Designing a minibinder against a thioesterase domain-containing protein

The target is a thioesterase domain-containing protein from Diptera.

Target sequence: MASTKKGLDFVKQVADYLTKGKSFDRVTQMIKITSGGDGRCVGEFTVAEEHLNRMGSLHGGLTATILDNVTTYALMSKGSHPGVTSSLNVSYLTGAKPGDVVEVDANTVRAGRKMAYIECVLRRKSDGKVIATGGQTKFVDLES

Starting binder: MKLNLEEKLKKLDEEDAEFLKSVLRYLLPDEMAKAEAAGAEGAEVDFSEEFFEFFREMRKEYKQ

All structures and binding effects described here are inferred by computation rather than observed in experiments.

1. The starting binder is our first reference, and the mutant carries E50D, R59S and E61A. Binder Glu50 has no stable contact, Arg59 grazes target Gly79, and Glu61 lies near the like-charged target Asp38. If the binder takes on these substitutions, its engagement will likely be impaired, so the reference stays. The mutant cannot be placed reliably on the target, leaving no contacts to explain why removing an apparent repulsion fails to pay.

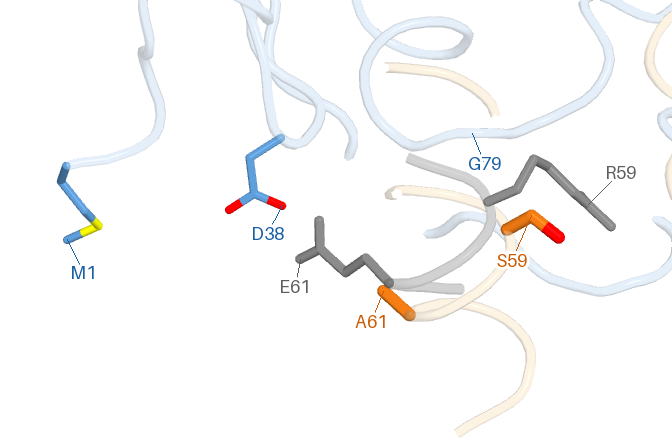
E61A and R59S near target Met1, Asp38 and Gly79, with old side chains gray, new ones orange and target residues blue. Throughout, dashed lines are the polar contacts of just the one model drawn; the description keeps to bonds found in a majority of the models.

2. Next come L28F, E50D and F51R. Binder Leu28 rests on target Tyr17, Glu50 has no regular partner, and Phe51, in helix 4, lies against target Phe10, Gln13 and Tyr17. The model's output is impaired binding, and the set is dropped. No dependable complex emerges. Plausibly, a charged arginine is a poor replacement for a ring that sits among target aromatics.

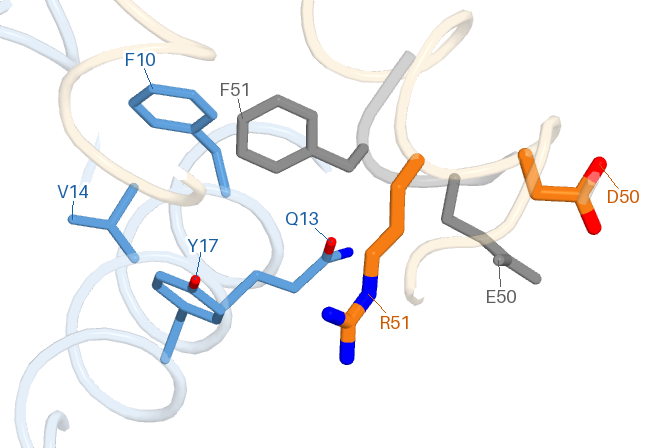
F51R and E50D with target Phe10, Gln13, Val14 and Tyr17.

3. Consider F19L, E57A and M58F. Binder Phe19 touches target Gly79, Ser80, His81 and Leu142; Glu57 forms a salt bridge with target Lys6; Met58 meets target Phe10, Ser77 and Gly79. For predicted binding, the combination is beneficial, and it becomes the reference. Leu19 retains Gly79 and His81, Ala57 rests against Lys6, and Phe58 adds target Lys6 and Gly7 to methionine's partners. The binder shifts, bringing its Phe55 onto Phe10 and losing the hydrogen bond from its Ser48 to target Gln13. The broad, rigid ring at 58 may fill its site better, although no substitution is isolated.

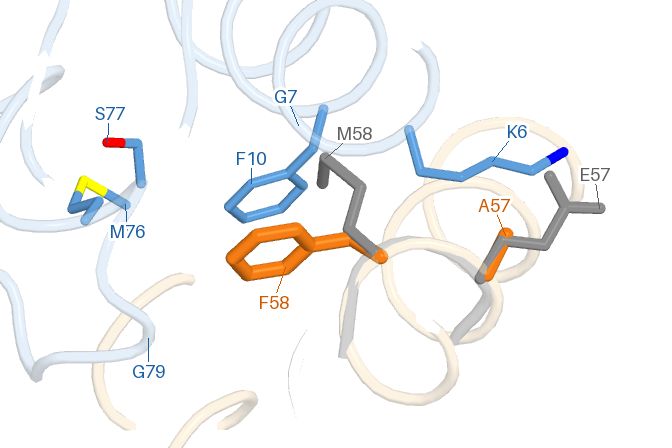
M58F and E57A near target Lys6, Gly7, Phe10, Ser77 and Gly79, with the old binder laid onto the new pose.

4. This mutant pairs E18W with F55S. Binder Glu18 only brushes target His81, while Phe55 leans on target Phe10. With both changes, engagement is expected to be severely impaired, and neither is kept. The binder's position becomes uncertain. A small polar serine probably cannot cover Phe10, though the bulky tryptophan could also contribute.

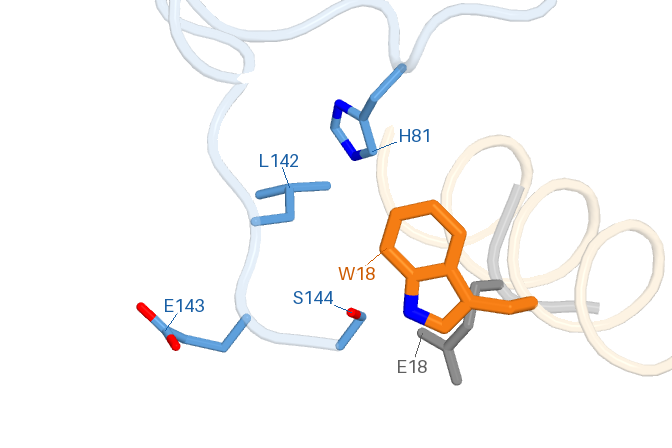
E18W with target His81, Leu142, Glu143 and Ser144.

5. Now take L27W, F47W and F55L. Binder Leu27 contacts target Tyr17 and Leu18, Phe47 skims that same tyrosine, and Phe55 meets target Phe10. The model returns greatly impaired binding, so the reference holds. Without a trustworthy arrangement of the chains, we can only suspect crowding by the tryptophans, or a cost of losing the ring at 55.

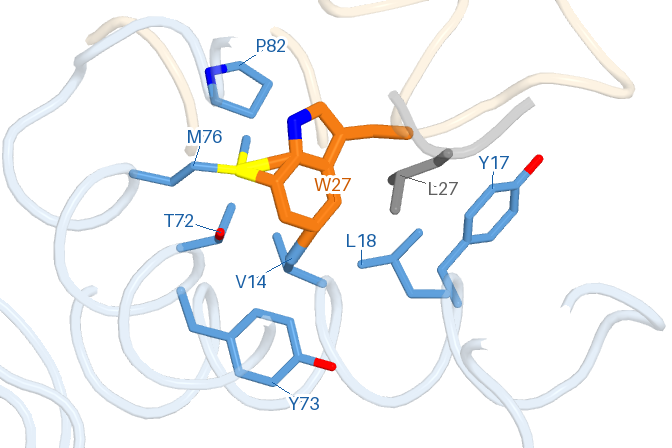
L27W with target Val14, Tyr17, Leu18, Thr72, Tyr73, Met76 and Pro82.

6. The substitutions are Y26F and F54T. Binder Tyr26, in helix 2, sits among target Leu18, Thr72, Met76 and Pro82; Phe54 lies against target Asp9 and Gln13. For computed binding, the pair is strongly beneficial and gives the new reference. Phe26 keeps the same neighbors, and Thr54 touches target Asp9 and Phe10. Binder Val23 gains target Pro82, and binder Glu50 hydrogen-bonds to Gln13. Removing the hydroxyl may spare the cost of burying a polar group in a largely nonpolar pocket, while a smaller residue at 54 may suit its polar surroundings. Either could dominate.

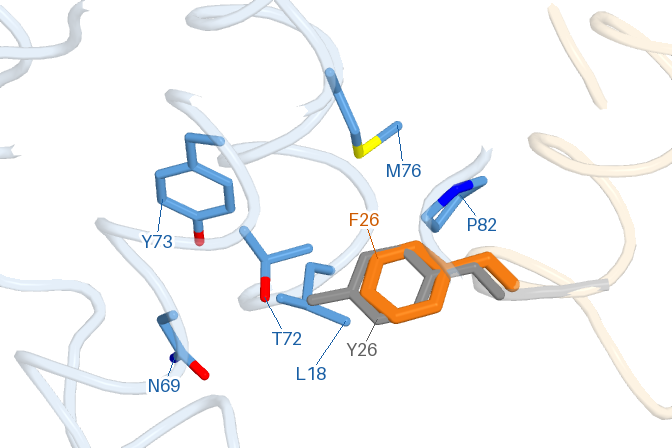
Y26F with target Leu18, Asn69, Thr72, Tyr73, Met76 and Pro82.

7. Here E18F accompanies F58M. Binder Glu18 lightly touches target His81, and Phe58 spans target Lys6, Gly7, Phe10, Ser77 and Gly79. If the binder adopts these, its modelled engagement is greatly impaired, and the reference is retained. Phe18 reaches target Leu142, but Met58 holds only Phe10 and Ser77, and binder Val23 and Leu27 lose contacts. This suggests that the ring at 58 helps seat both contacting helices.

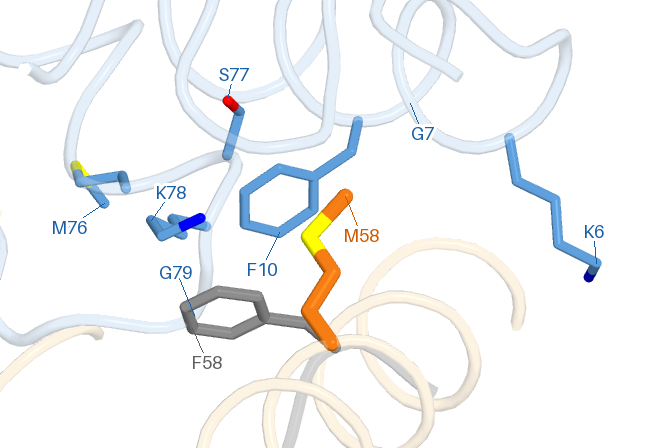
F58M near target Lys6, Gly7, Phe10, Ser77 and Gly79, with the old binder laid onto the new pose.

8. The next set is M1G, E41K and Y62L. Binder Met1 and Glu41 lie in loops without lasting target contact; Tyr62 rests on target Lys78 and hydrogen-bonds to its backbone. The model reports improved binding, and this mutant becomes the reference. Gly1 and Lys41 remain unengaged, and Leu62 merely grazes target Ser77, Lys78 and Gly79. The contacts do not explain the gain.

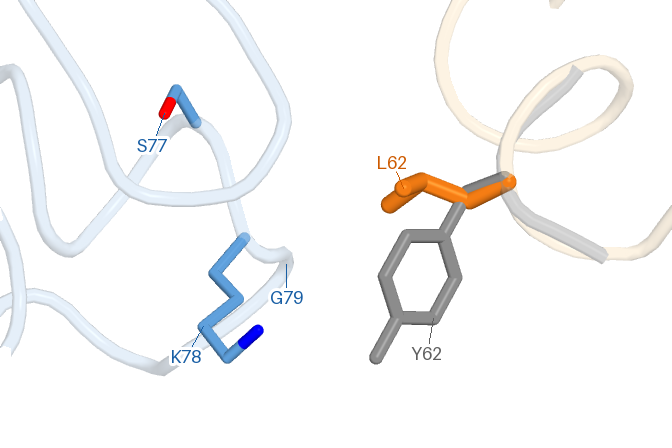
Y62L with target Ser77, Lys78 and Gly79.

9. L3Q, E31Q and K34E alter one loop residue and two helix 3 residues of the binder, none consistently touching the target. For predicted binding, they are about neutral and are not carried forward. The new side chains also stay off the interface, which probably explains why the changes in charge matter so little.

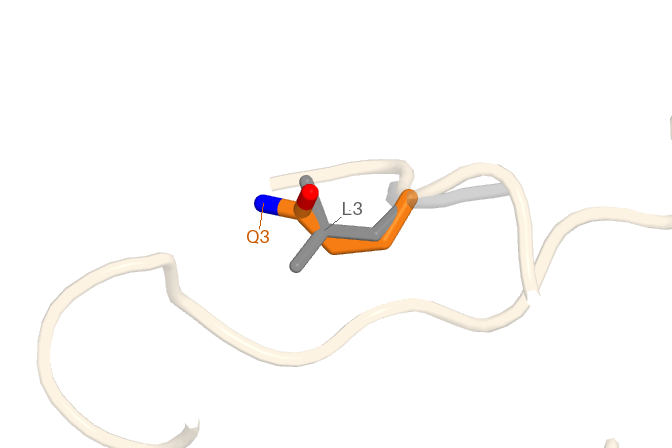
L3Q, with no target residue close enough to draw.

10. Consider F26Q with E61K. Binder Phe26 occupies the pocket of target Leu18, Thr72, Met76 and Pro82. Binder Glu61 hydrogen-bonds to target Thr4 and the backbone of Lys6, which it also lies against. With this pair, engagement will likely be severely impaired, so the reference stands. Gln26 bonds to the backbone of target Gly83 but keeps only Pro82 from the pocket, and Lys61 touches Lys6 without the hydrogen bonds. Lost nonpolar burial and a positive charge beside a lysine are both plausible costs.

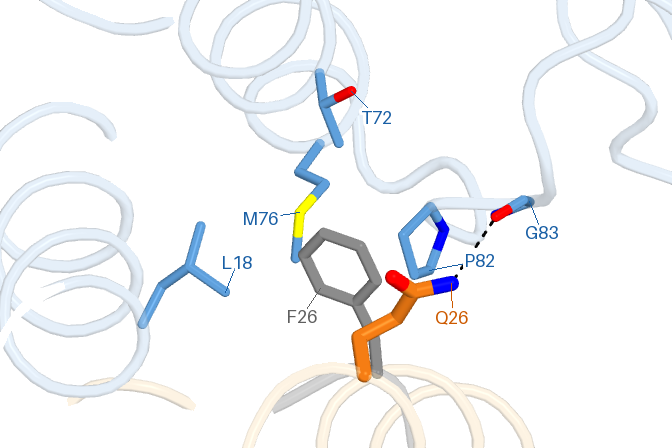
F26Q with target Leu18, Thr72, Met76, Pro82 and Gly83.

11. This mutant combines L3Q, L20F and E53Q, at binder positions with no persistent target partner. The model gives essentially unaltered binding, and the reference is unchanged. None of the replacements gains a contact. Although positions 20 and 53 belong to the contacting helices, they presumably face away from the target.

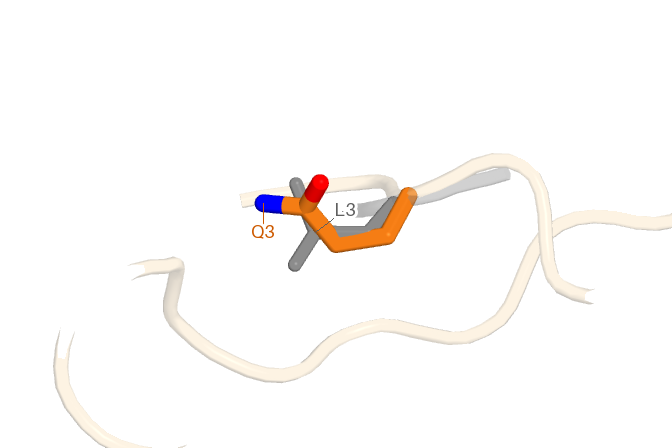
L3Q, with no target residue within drawing range.

12. Next are E31Q, A40I and T54A. Of the original binder residues, only Thr54 engages the target, at Asp9 and Phe10. For modelled binding, the set is roughly neutral and is not adopted. Ala54 just brushes target Phe10 and Gln13, and the other two remain out of contact. Threonine's particular contacts therefore seem dispensable.

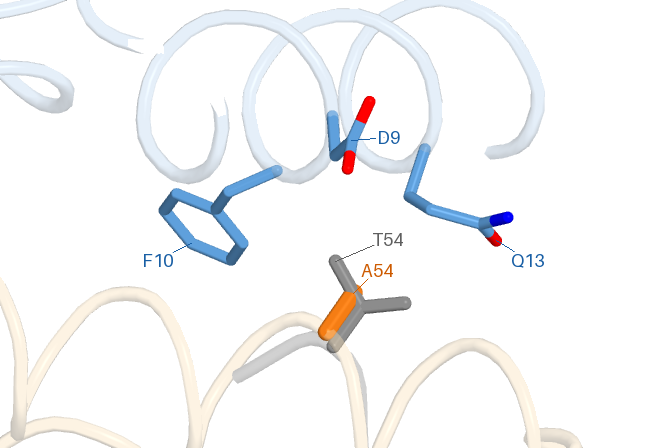
T54A with target Asp9, Phe10 and Gln13.

13. Take L28F, F47S and E61D. Binder Leu28 grazes target Tyr17, Phe47 lies firmly against it, and Glu61 bonds to target Thr4 and the Lys6 backbone. If the binder takes these on, its engagement is predicted to be impaired, so we keep the reference. Phe28 now presses on Tyr17, while Ser47 scarcely reaches it. Asp61 still touches Lys6 but loses the hydrogen bonds, and binder Phe58 loses Lys6. Aspartate preserves the charge, so glutamate's extra reach may matter, as may the ring at 47.

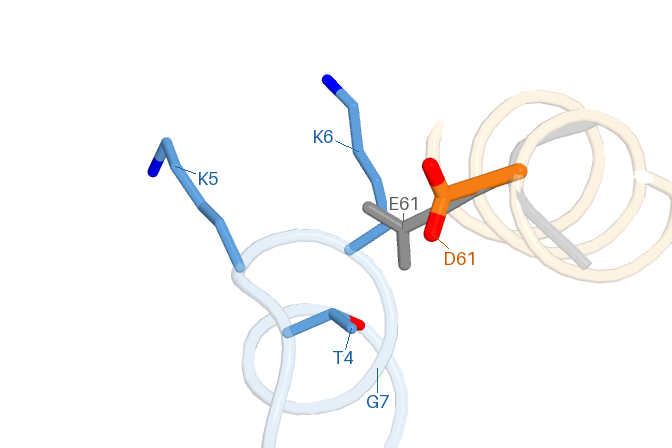
E61D with target Thr4, Lys5, Lys6 and Gly7.

14. Now S22E joins F58M and E61D. Binder Ser22 hydrogen-bonds to target His81, Phe58 fills the site around target Gly7 and Phe10, and Glu61 holds target Thr4 and Lys6. The computed result is greatly impaired binding, and the mutant is set aside. Glu22 touches His81 without the bond, Met58 loses Lys6 and Gly7, and Asp61 disengages. The likely cost is a simultaneous loosening at His81 and near the target's amino terminus.

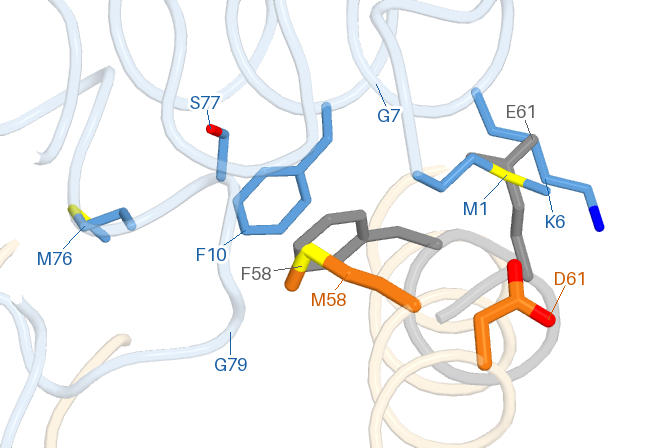
F58M and E61D with target Lys6, Gly7, Phe10, Ser77 and Gly79.

15. The pair here is L27F and F58E. Binder Leu27 nestles against target Val14, Tyr17 and Leu18, and Phe58 against target Lys6, Gly7, Phe10, Ser77 and Gly79. For predicted binding, the pair is strongly detrimental, and the reference remains. No binding mode is convincing. Burying a carboxylate beside Phe10 would probably be costly, and a ring may be too large at 27.

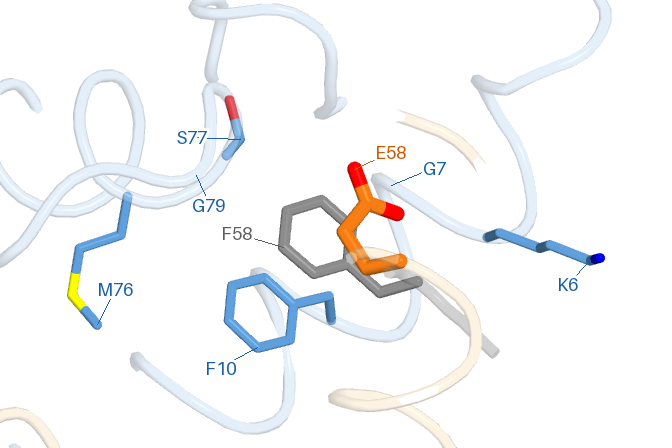
F58E with target Lys6, Gly7, Phe10, Met76, Ser77 and Gly79.

16. Consider K11Q, K34E and S48T. The two binder lysines lack stable contacts, while Ser48 hydrogen-bonds to target Tyr17 through both backbone and side chain. With these substitutions, engagement will likely be preserved, and the reference is not replaced. Thr48 makes the same bonds, presumably because it retains a hydroxyl, and positions 11 and 34 stay uninvolved.

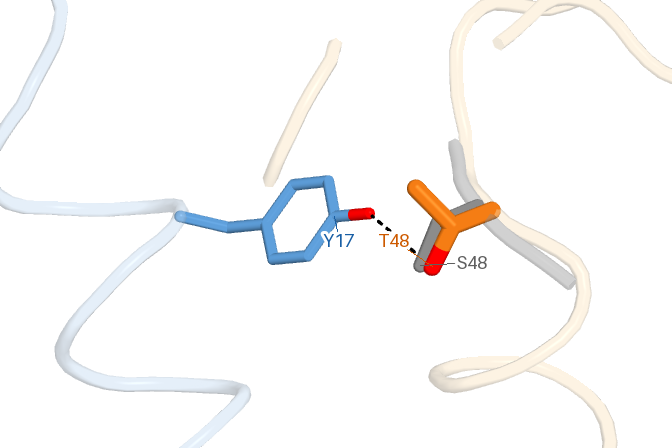
S48T with target Tyr17.

17. This mutant carries L27I and F58I. Binder Leu27 meets target Val14, Tyr17 and Leu18, while Phe58 bridges from target Lys6, Gly7 and Phe10 to Ser77 and Gly79. The model indicates impaired binding, and neither substitution is kept. Ile27 loses Leu18, and Ile58 retains only Phe10. Hydrophobicity alone seems insufficient, since isoleucine, branched close to the backbone, covers less of both sites.

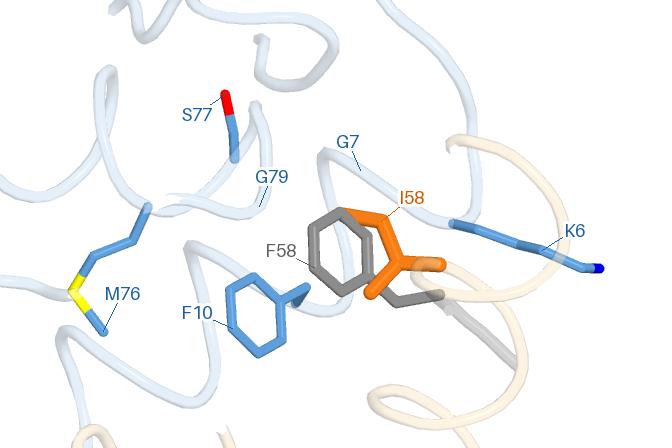
F58I with target Lys6, Gly7, Phe10, Met76, Ser77 and Gly79.

18. Take F26L with T54M. Binder Phe26 contacts target Leu18, Thr72, Met76 and Pro82, and Thr54 contacts target Asp9 and Phe10. For computed binding, the pair is detrimental and is discarded. Leu26 no longer reaches Thr72. Met54 adds target Gln13, but binder Phe51 loses Phe10 and binder Ser48 loses a bond to target Tyr17. Leucine may underfill the pocket, or the longer side chain at 54 may disturb its neighbors.

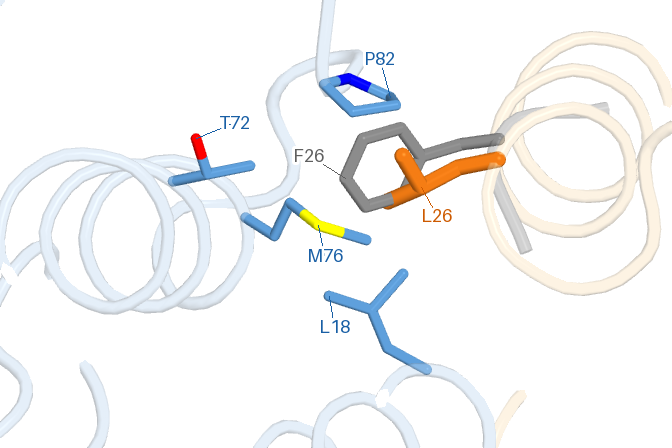
F26L with target Leu18, Thr72, Met76 and Pro82.

The best design overall is mutant 8, which is predicted to bind far better than the start. It carries M1G, F19L, Y26F, E41K, F54T, E57A, M58F and Y62L.

Final binder: GKLNLEEKLKKLDEEDAELLKSVLRFLLPDEMAKAEAAGAKGAEVDFSEEFFETFRAFRKELKQ

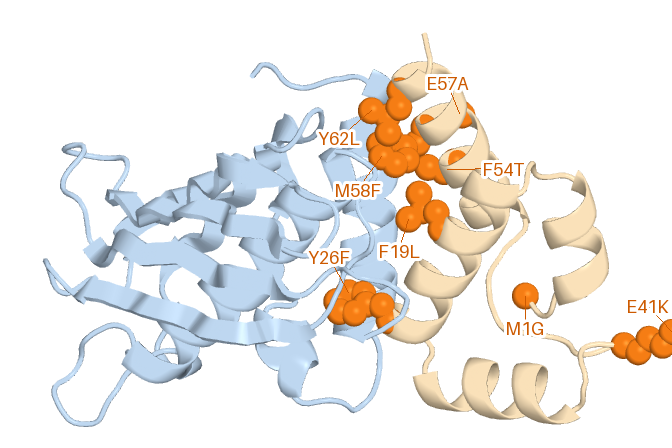
The final complex, with the target pale blue, the binder pale orange and side chains that differ from the start as orange spheres.

The predictions favor a binder anchored by two phenylalanines, although substitutions came in groups and individual roles remain inferences. Binder Phe26 fills the pocket of target Leu18, Thr72, Met76 and Pro82, and binder Phe58 spans target Lys6, Gly7, Phe10, Ser77 and Gly79. Nonpolar binder residues complete the core: Val23, Phe51 and Phe55 surround target Phe10, while Leu27, Phe47 and Phe51 cover target Tyr17.

At the rim, the predictions favor hydrogen-bonding groups of suitable length: serine at binder position 22 for target His81, serine or threonine at 48 for target Tyr17, glutamate at 50 for target Gln13, and glutamate at 61 for target Thr4 and Lys6. A small residue suffices at 54, and binder positions 3, 11, 20, 31, 34, 40 and 53 tolerate the changes tried. The predictions disfavor mutants that put polar or charged residues in the core, replace either anchor ring with a nonaromatic side chain, exchange Leu27 or Glu61, or add a bulky aromatic at 18.